Client: My target is bacterial streptomycin 6-kinase: MTDRTIELQDVVRRKAAHLGRRGEEWLAGLPALVDDLADRWSITVGPPLSGGTASYVARARTADGQDAVLKIAIPEYDMSGQVRTLADADGNGYVRLLAHDVDRHAMLMEALDQPLGDVDVSPEDKIATLCATLRQAWQVPRPIEVTMDPAQEKARGLAELVGTLWERLGHPCSERVVKRALTYAERRAGAFDLDRCVVAHGDPHPANTLRVLTPRPGAESGFVFVDPDGFLADPTYDLGVVLRDWCPQLLAGDAPALARRYCALLAGHTGLDETAIWEWGFLERVSTGLYALSFGADEMARPYLETAELLV

My starting minibinder is: EEEEFLIFFLNFPGFRYIMEEFVEENEEDEEIFEPMLDIMSAMSSGNASRALELMFSFYKYRRK

Predicted structure:
């Protein structure tokens, strides 16, 4: 056993403590785990990075001199799906996964640079980059035996979420908005076609789209995704998630005209059905606003619900 | 069960990102931070009834 000192963000330490014994064991075992992985993966572990609320993250360097990032997550959720998606992608549209240990919630990944969200370019340029990155990401191989219908479950699940939360929260948006969202969910469920499904990212946005340090195959846009959900869906679902954003721009101007312009750009860059993108985007906008509201995040929820009222 | 389905869907990774962002933005406000950590712990433990109880109780508290 080594006396390695781990610098861990206070928010991560507190979150681990709230898990009780599992979190306490994770905290106590972290120095030894880092040493074990450093030996096993032949890496030098450097200074810590921000890991959000849920991970120890550190710079690392491989024996052959490649810059990398070590991530060890609090053991809350099974990460096998995320790891499988990243491994199957093999760097195409996604960060390269250099090593992993799912049981210990650990990954070694290529080092990346700034998020697309921090780049000083227009929303239209960010949309173009997201589309180019998604077109590569959708090349992730599908499972060999596909008998589940996650896209239909997603649309039906979102409909149930929207209907339930709208009622439980006392009708926080107009009936016209919720009825439109439910109609769009029904149409997306009815349009499901397994042959058109991809392994979707599930949550593409500028903050989880990071610049590669050096141009490489699989990163032709200059950017790759991190943190995939990795479920089967029509690719227009991912574009709807992209369309859900941009609330500051929509609120500052002509929301219908601008949202339709962004939707047309998404369709133009991908060749995919503009109507499907719009319907997923509206459904995601309403569901996201209701979700945030359900735990009292009113300021986060308000832009989604207000723009939904403008776009109905 | 509807409650188990709802908590499963609310715990979907993209939605969890939004909840985690809210927690991070409010980590200095103990009246938000601590209840949210309790909710997140119940969700990750699969205790759907407890998670929903905490969530809607916190929602109501925020309205007062």
């Amino acid at each position: 056993m080594t006396d390695r000192t781990i610098e861990l963000q206070d928010v991560v330490r507190r979150k681990a403590a709230h898990l009780g014994r599992r979190g306490e064991e994770w905290l106590a075992g972290l120095p030894a785990l880092v040493d074990d992985l450093a030996d096993r993966w032949s890496i030098t572990v450097g200074p810590p990075l921000s890991g959000g609320t849920a991970s120890y993250v550190a710079r690392a360097r491989t024996a052959d001199g490649q810059d990398a990032v070590l991530k060890i997550a609090i053991p809350e959720y099974d990460m096998s799906g995320q790891v499988r998606t990243l491994a199957d992608a093999d760097g195409n549209g996604y960060v390269r996964l250099l090593a992993h240990d799912v049981d210990r919630h650990a990954m070694l990944m290529e080092a990346l640079d700034q998020p697309l969200g921090d780049v000083d370019v227009s929303p239209e340029d960010k949309i173009a980059t997201l589309c180019a990155t998604l077109r590569q990401a959708w090349q992730v191989p599908r499972p060999i035996e596909v008998t589940m219908d996650p896209a239909q479950e997603k649309a039906r699940g979102l409909a149930e979420l929207v209907g339930t939360l709208w009622e439980r929260l006392g009708h926080p948006c107009s009936e016209r908005v919720v009825k439109r969202a439910l109609t769009y969910a029904e149409r997306r469920a009815g349009a499901f076609d397994l042959d058109r499904c991809v392994v979707a990212h599930g949550d593409p946005h500028p903050a989880n789209t990071l610049r590669v340090l050096t141009p490489r195959p699989g990163a032709e846009s200059g950017f790759v995704f991190v943190d995939p959900d990795g479920f089967l869906a029509d690719p227009t679902y991912d574009l709807g998630v992209v369309l859900r954003d941009w609330c500051p721009q929509l609120l500052a101007g002509d929301a219908p005209a601008l949202a339709r312009r962004y939707c047309a750009l998404l369709a133009g860059h991908t060749g995919l059905d503009e109507t499907a993108i719009w319907e997923w985007g509206f459904l995601e906008r309403v569901s996201t606003g209701l979700y945030a509201l359900s735990f009292g995040a009113d300021e986060m929820a308000r832009p989604y619900l207000e723009t939904a009222e403008l776009l109905v | 069960e509807e409650e188990e389905f709802l908590i499963f869907f609310l715990n979907f990774p993209g939605f969890r990102y939004i909840m985690e962002e809210f927690v991070e933005e409010n980590e200095e406000d103990e009246e938000i931070f601590e209840p949210m950590l309790d909710i997140m712990s119940a969700m990750s433990s699969g205790n759907a009834s407890r998670a929903l109880e905490l969530m809607f109780s916190f929602y109501k508290y925020r309205r007062k």

Where does it sit?

Consultant: Its four helices cover a hydrophobic surface that includes target Leu161, Tyr291, Phe295 and Met300, and reach charged target residues such as Arg14 and Asp298. The structures are computed, so every effect on binding is a prediction, not a measurement.

Client: The first design pairs p.Pro13Gly with p.Ser44Phe. Binder loop residue Pro13 touches target Asp229, and Ser44 in helix 3 meets target Glu76 and Tyr77. Are these swaps likely to harm binding?

Consultant: Yes, they are predicted to be harmful, so the start remains the parent sequence. Gly13 makes a backbone hydrogen bond to target Asp229, while Phe44 keeps target Glu76 but loses Tyr77. Glycine may loosen the loop, and a bulky ring may suit that acidic neighbour poorly.

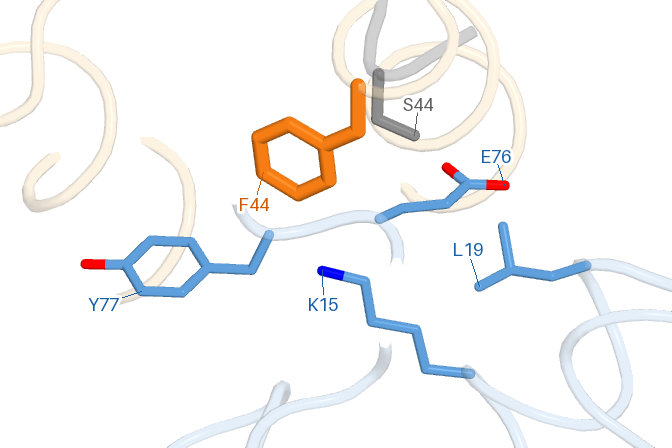
The p.Ser44Phe swap, old side chain gray and new orange, with target Glu76 and Tyr77 in blue. Only one of the repeated predictions is pictured each time, with dashes for its possible hydrogen bonds; the text goes by what most predictions agree on, which may be fewer bonds.

Client: Next come p.Phe9Ala and p.Tyr59Arg. Phe9 in helix 1 covers target Lys154, Gly157, Leu158 and Leu161. Tyr59 in helix 4 touches target Leu169, Leu293 and Ser294, hydrogen-bonding to the Leu169 backbone. Would dropping this design mean missing a better binder?

Consultant: No, drop it; predicted binding declines. Ala9 reaches only target Leu161. Arg59 bonds to the target's Leu293 backbone instead and forms a salt bridge with Asp298, which apparently cannot repay the lost aromatic packing.

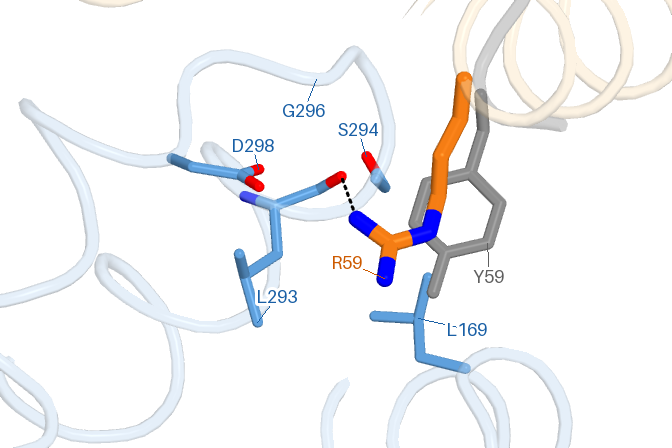
The p.Tyr59Arg swap with target Leu169, Leu293 and Asp298.

Client: Leu6 in helix 1 touches target Leu161, and Met55 in helix 4 lies against target Ser294 and Phe295. What's the verdict on p.Leu6Met with p.Met55Gln?

Consultant: Unfavourable, with weaker predicted binding. Met6 finds no stable partner, and Gln55 retains only target Phe295. A polar amide is probably a poorer neighbour for that ring.

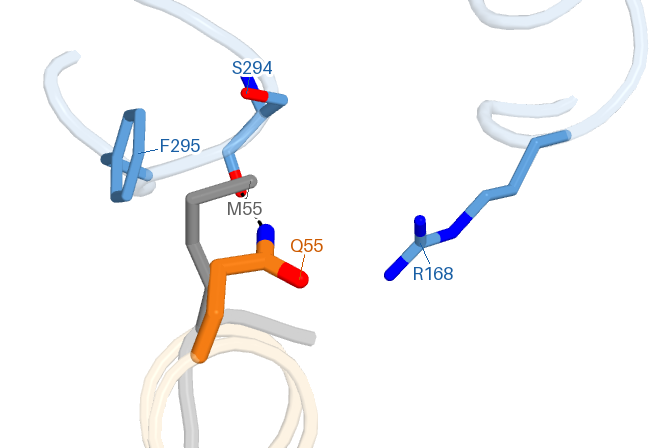
The p.Met55Gln swap with target Ser294 and Phe295.

Client: Ile18 in helix 2 contacts target Thr288, Tyr291 and Met300, while Glu30 in helix 3 pairs with target Arg14. Good or bad for binding: p.Ile18Leu with p.Glu30Asp?

Consultant: Good, by prediction, and this becomes the parent sequence. Leu18 keeps target Tyr291 and Met300, and Asp30 preserves the salt bridge. Binder Gly14 gains a backbone hydrogen bond to target Asp229, and binder Phe22 reaches target Gly296. These conservative swaps may let their neighbours settle better.

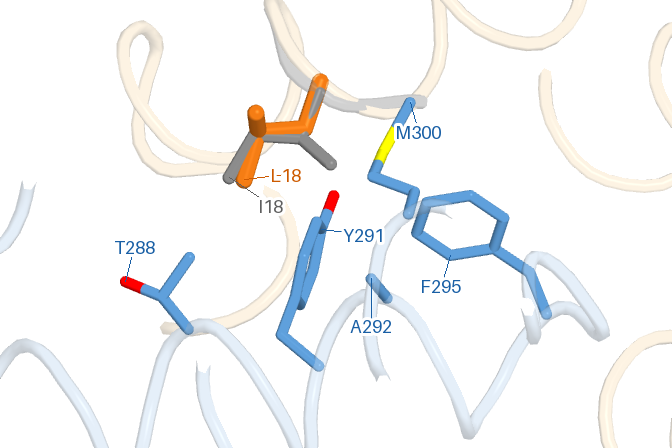
The p.Ile18Leu swap with target Thr288, Tyr291 and Met300.

Client: Binder Phe9 now touches target Gln152 and Gly157, and Pro13 still meets target Asp229. Is p.Phe9Ser with p.Pro13Gly likely to be harmful?

Consultant: Yes, binding is expected to weaken. Ser9 hydrogen-bonds to the target's Gly157 backbone and Gly13 to target Asp229, but binder Leu10 loses target Leu161 and Tyr291. Small residues with new hydrogen bonds seem a poor exchange for packing here.

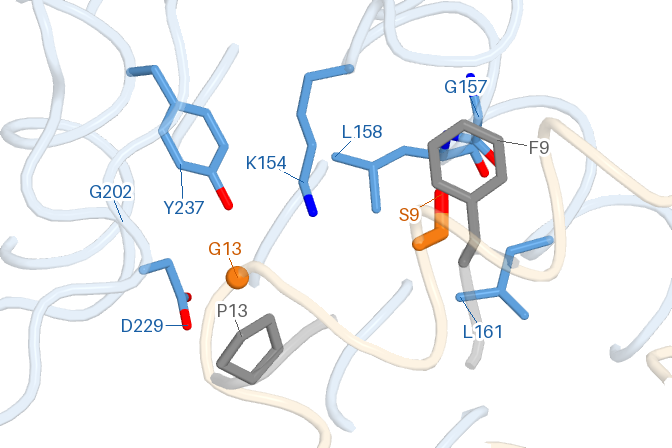
The p.Phe9Ser and p.Pro13Gly swaps with target Gly157, Leu161 and Asp229.

Client: Binder Leu6 rests on target Leu161, and Tyr59 bonds to the target's Leu169 backbone. If I drop p.Leu6Arg with p.Tyr59Phe, do I miss a better binder?

Consultant: No, modelled binding declines. Arg6 has no lasting contact. Phe59 still touches target Leu169 and Leu293, but lacks the hydroxyl for the hydrogen bond. Either loss could matter.

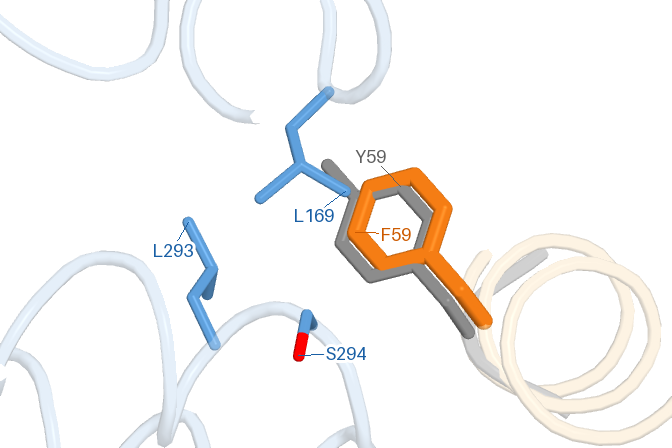
The p.Tyr59Phe swap with target Leu169 and Leu293.

Client: Glu24 in helix 2 lies against target Gly52 and Thr53, and Phe58 in helix 4 against target Phe295. What's the verdict on p.Glu24Phe with p.Phe58Ile?

Consultant: Unfavourable: computed binding is weaker. Phe24 keeps target Thr53, and Ile58 keeps target Phe295. However, target Tyr291 loses its hydrogen bond with binder Phe15 and its contact with binder Leu18, so helix 2 may sit less well.

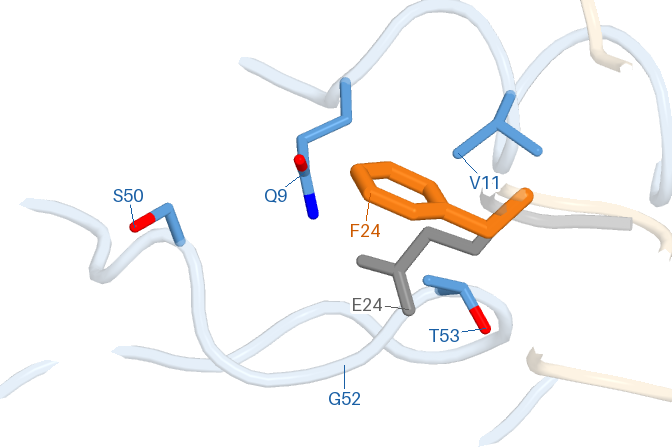
The p.Glu24Phe swap with target Gly52 and Thr53.

Client: Leu37 in helix 3 touches target Lys15 and His18, and Phe56 in helix 4 covers target Leu165, Arg168 and Leu169. Good or bad: p.Leu37Ala with p.Phe56Tyr?

Consultant: Bad, the prediction says. Ala37 keeps only target His18, and Tyr56 merely grazes target Arg168. Alanine probably lacks the reach, and a hydroxyl may be unwelcome beside the target's leucines.

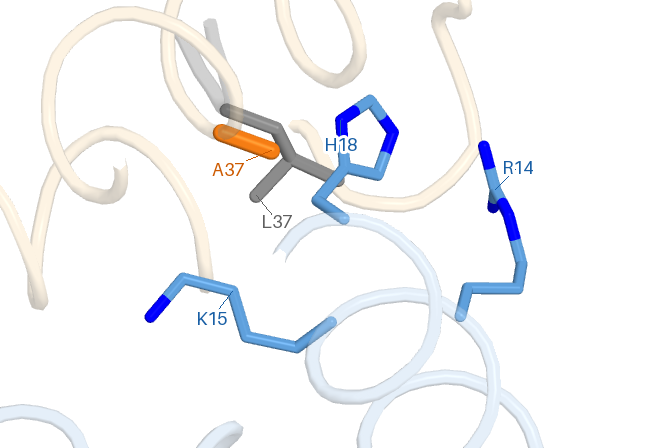
The p.Leu37Ala swap with target Lys15 and His18.

Client: Arg16 in helix 2 leans on target Tyr77, and Phe56 covers that same leucine patch. Is p.Arg16Gln with p.Phe56Arg likely to harm binding?

Consultant: Yes, harm is predicted. Gln16 retains target Tyr77, but Arg56 gives up the patch and sits near target Arg168. As with tyrosine, added polarity seems to cost packing, here with likely charge repulsion too.

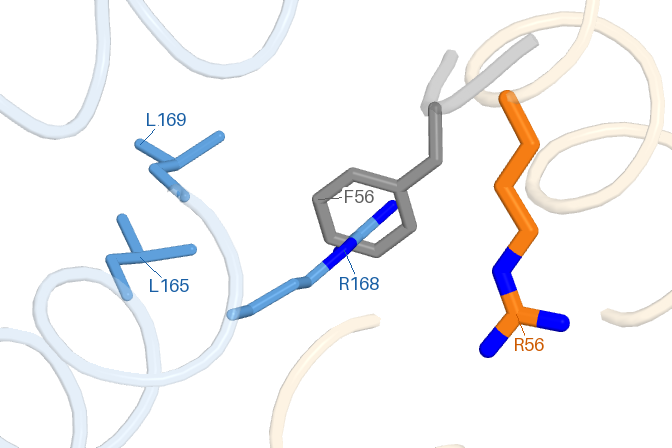
The p.Phe56Arg swap with target Leu165, Arg168 and Leu169.

Client: Ser41 in helix 3 only brushes target His18 and Leu19, while Phe58 meets target Phe295. If I drop p.Ser41Gln with p.Phe58Leu, do I miss a better binder?

Consultant: Yes, keep it; it is predicted to bind better and becomes the parent sequence. Gln41 lies against target Leu19 and makes a backbone hydrogen bond with target Glu76, while Leu58 retains target Phe295. The binder also shifts: its Phe5 gains target Leu161 and Thr164 as its Leu6 leaves Leu161. Glutamine's reach may help, but neither swap can take sole credit.

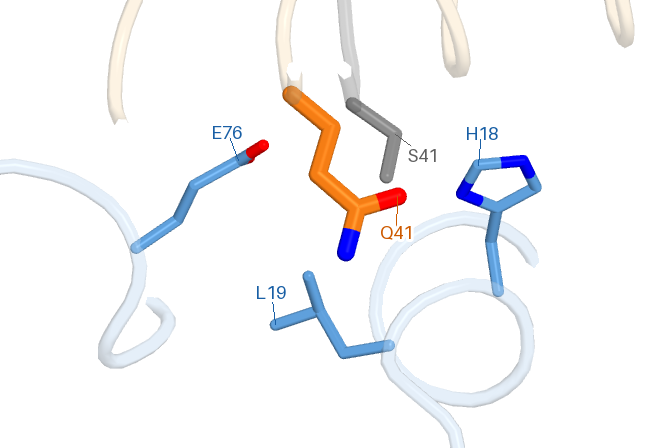
The p.Ser41Gln swap with target His18, Leu19 and Glu76.

Client: In helix 4, Tyr59 and Arg62 hydrogen-bond to the backbones of target Leu169 and Gly296, respectively. What's the verdict on p.Tyr59Phe with p.Arg62Ser?

Consultant: Unfavourable, with weaker binding expected. Phe59 keeps its packing, but Ser62 scarcely reaches target Gly296, and the hydrogen bonds disappear. They probably help anchor this helix.

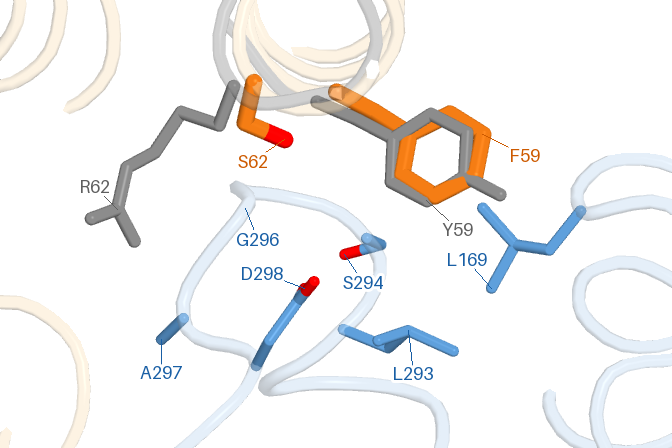
The p.Tyr59Phe and p.Arg62Ser swaps with target Leu169, Leu293 and Gly296.

Client: Phe22 in helix 2 nestles against target Phe295, Ala297 and Met300, and Arg63 in helix 4 pairs with target Asp298. Good or bad: p.Phe22Tyr with p.Arg63Ala?

Consultant: Bad for predicted binding. Tyr22 keeps its neighbours and adds a hydrogen bond to the target's Gly296 backbone, but Ala63 holds no steady contact. Losing the salt bridge may outweigh that gain.

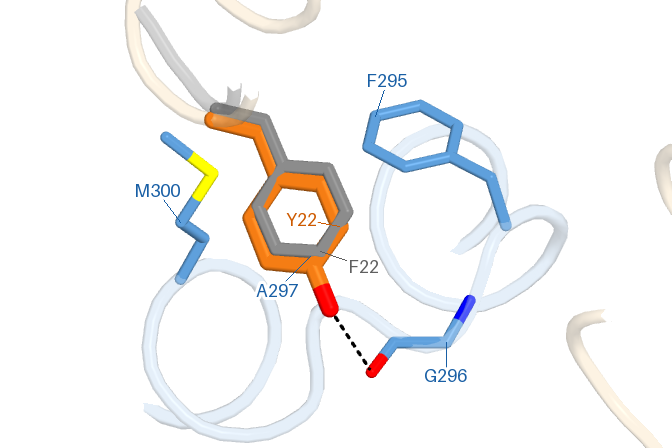
The p.Phe22Tyr swap with target Phe295, Gly296, Ala297 and Met300.

Client: Binder loop residue Phe12 now sits among target Leu158, Leu161, Ser287, Thr288 and Tyr291, with Phe22 placed as before. Is p.Phe12Ser with p.Phe22Val likely to be harmful?

Consultant: Yes, modelled binding weakens. Ser12 only skims target Lys154 and Asp229, and Val22 loses target Ala297. The smaller side chains probably leave hydrophobic surface poorly covered.

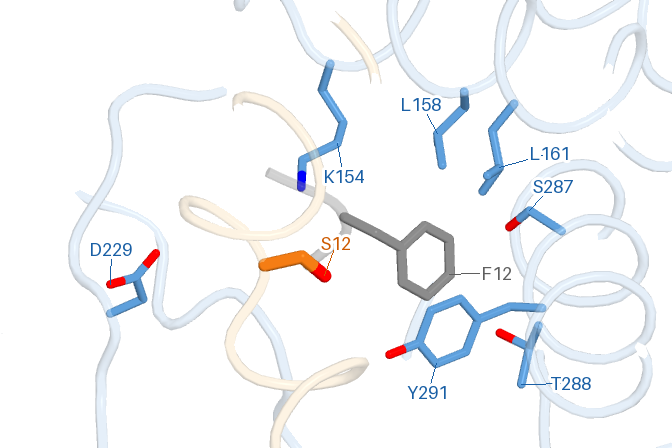
The p.Phe12Ser swap with target Leu158, Leu161 and Tyr291.

Client: Phe8 in helix 1 touches target Ala151, Gln152 and Gly157, and Arg16 meets target Tyr77. Would dropping p.Phe8Leu with p.Arg16Glu mean missing a better binder?

Consultant: No, drop it; predicted binding declines. Leu8 touches target Gly157 and Glu160, and Glu16 retains target Tyr77, while binder Phe12 loses target Thr288. Removing the ring may matter; the contacts don't reveal what the charge reversal does.

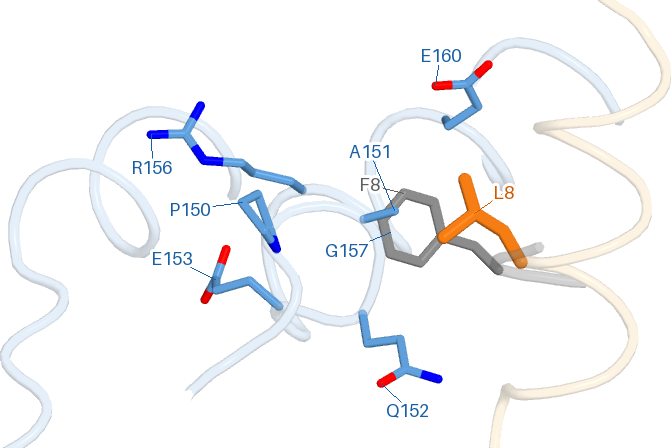
The p.Phe8Leu swap with target Ala151, Gln152, Gly157 and Glu160.

Client: Which design is best overall?

Consultant: The one carrying p.Ile18Leu, p.Glu30Asp, p.Ser41Gln and p.Phe58Leu, which has a confidently modelled interface and is predicted to bind better than the start: EEEEFLIFFLNFPGFRYLMEEFVEENEEDDEIFEPMLDIMQAMSSGNASRALELMFSLYKYRRK

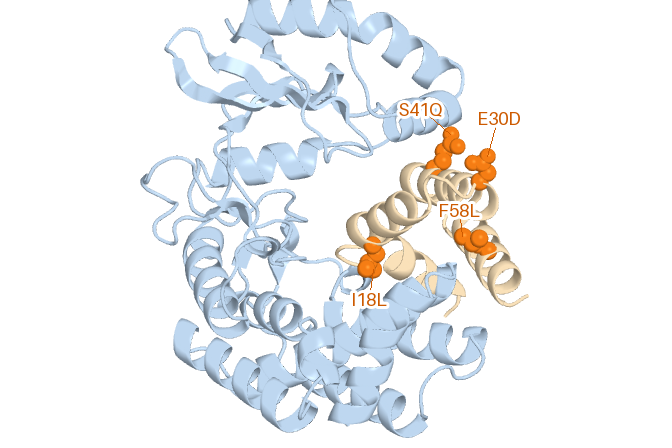
The final complex, target pale blue and binder pale orange, with side chains that differ from the start as orange spheres.

Client: So what does this target want from a binder?

Consultant: The swaps all come in pairs, so individual roles are inferred. The predictions favour large hydrophobic side chains: phenylalanines at binder positions 8, 9 and 12 around target Gly157, Leu161 and Tyr291, binder Phe56 on target Leu165 and Leu169, and binder Leu18, Phe22, Met55 and Leu58 around target Phe295 and Met300.

Around that core, they favour matched polar groups: binder Tyr59 and Arg62 bonding to the target backbone, Arg63 facing target Asp298, an acid at 30 facing target Arg14, and Gln41 reaching target Leu19 and Glu76.

They disfavour designs that cut binder Phe9, Phe12 or Leu37 down to small residues, put glycine at 13, add polarity at 55 or 56, or strip helix 4 of its hydrogen bonds and salt bridge.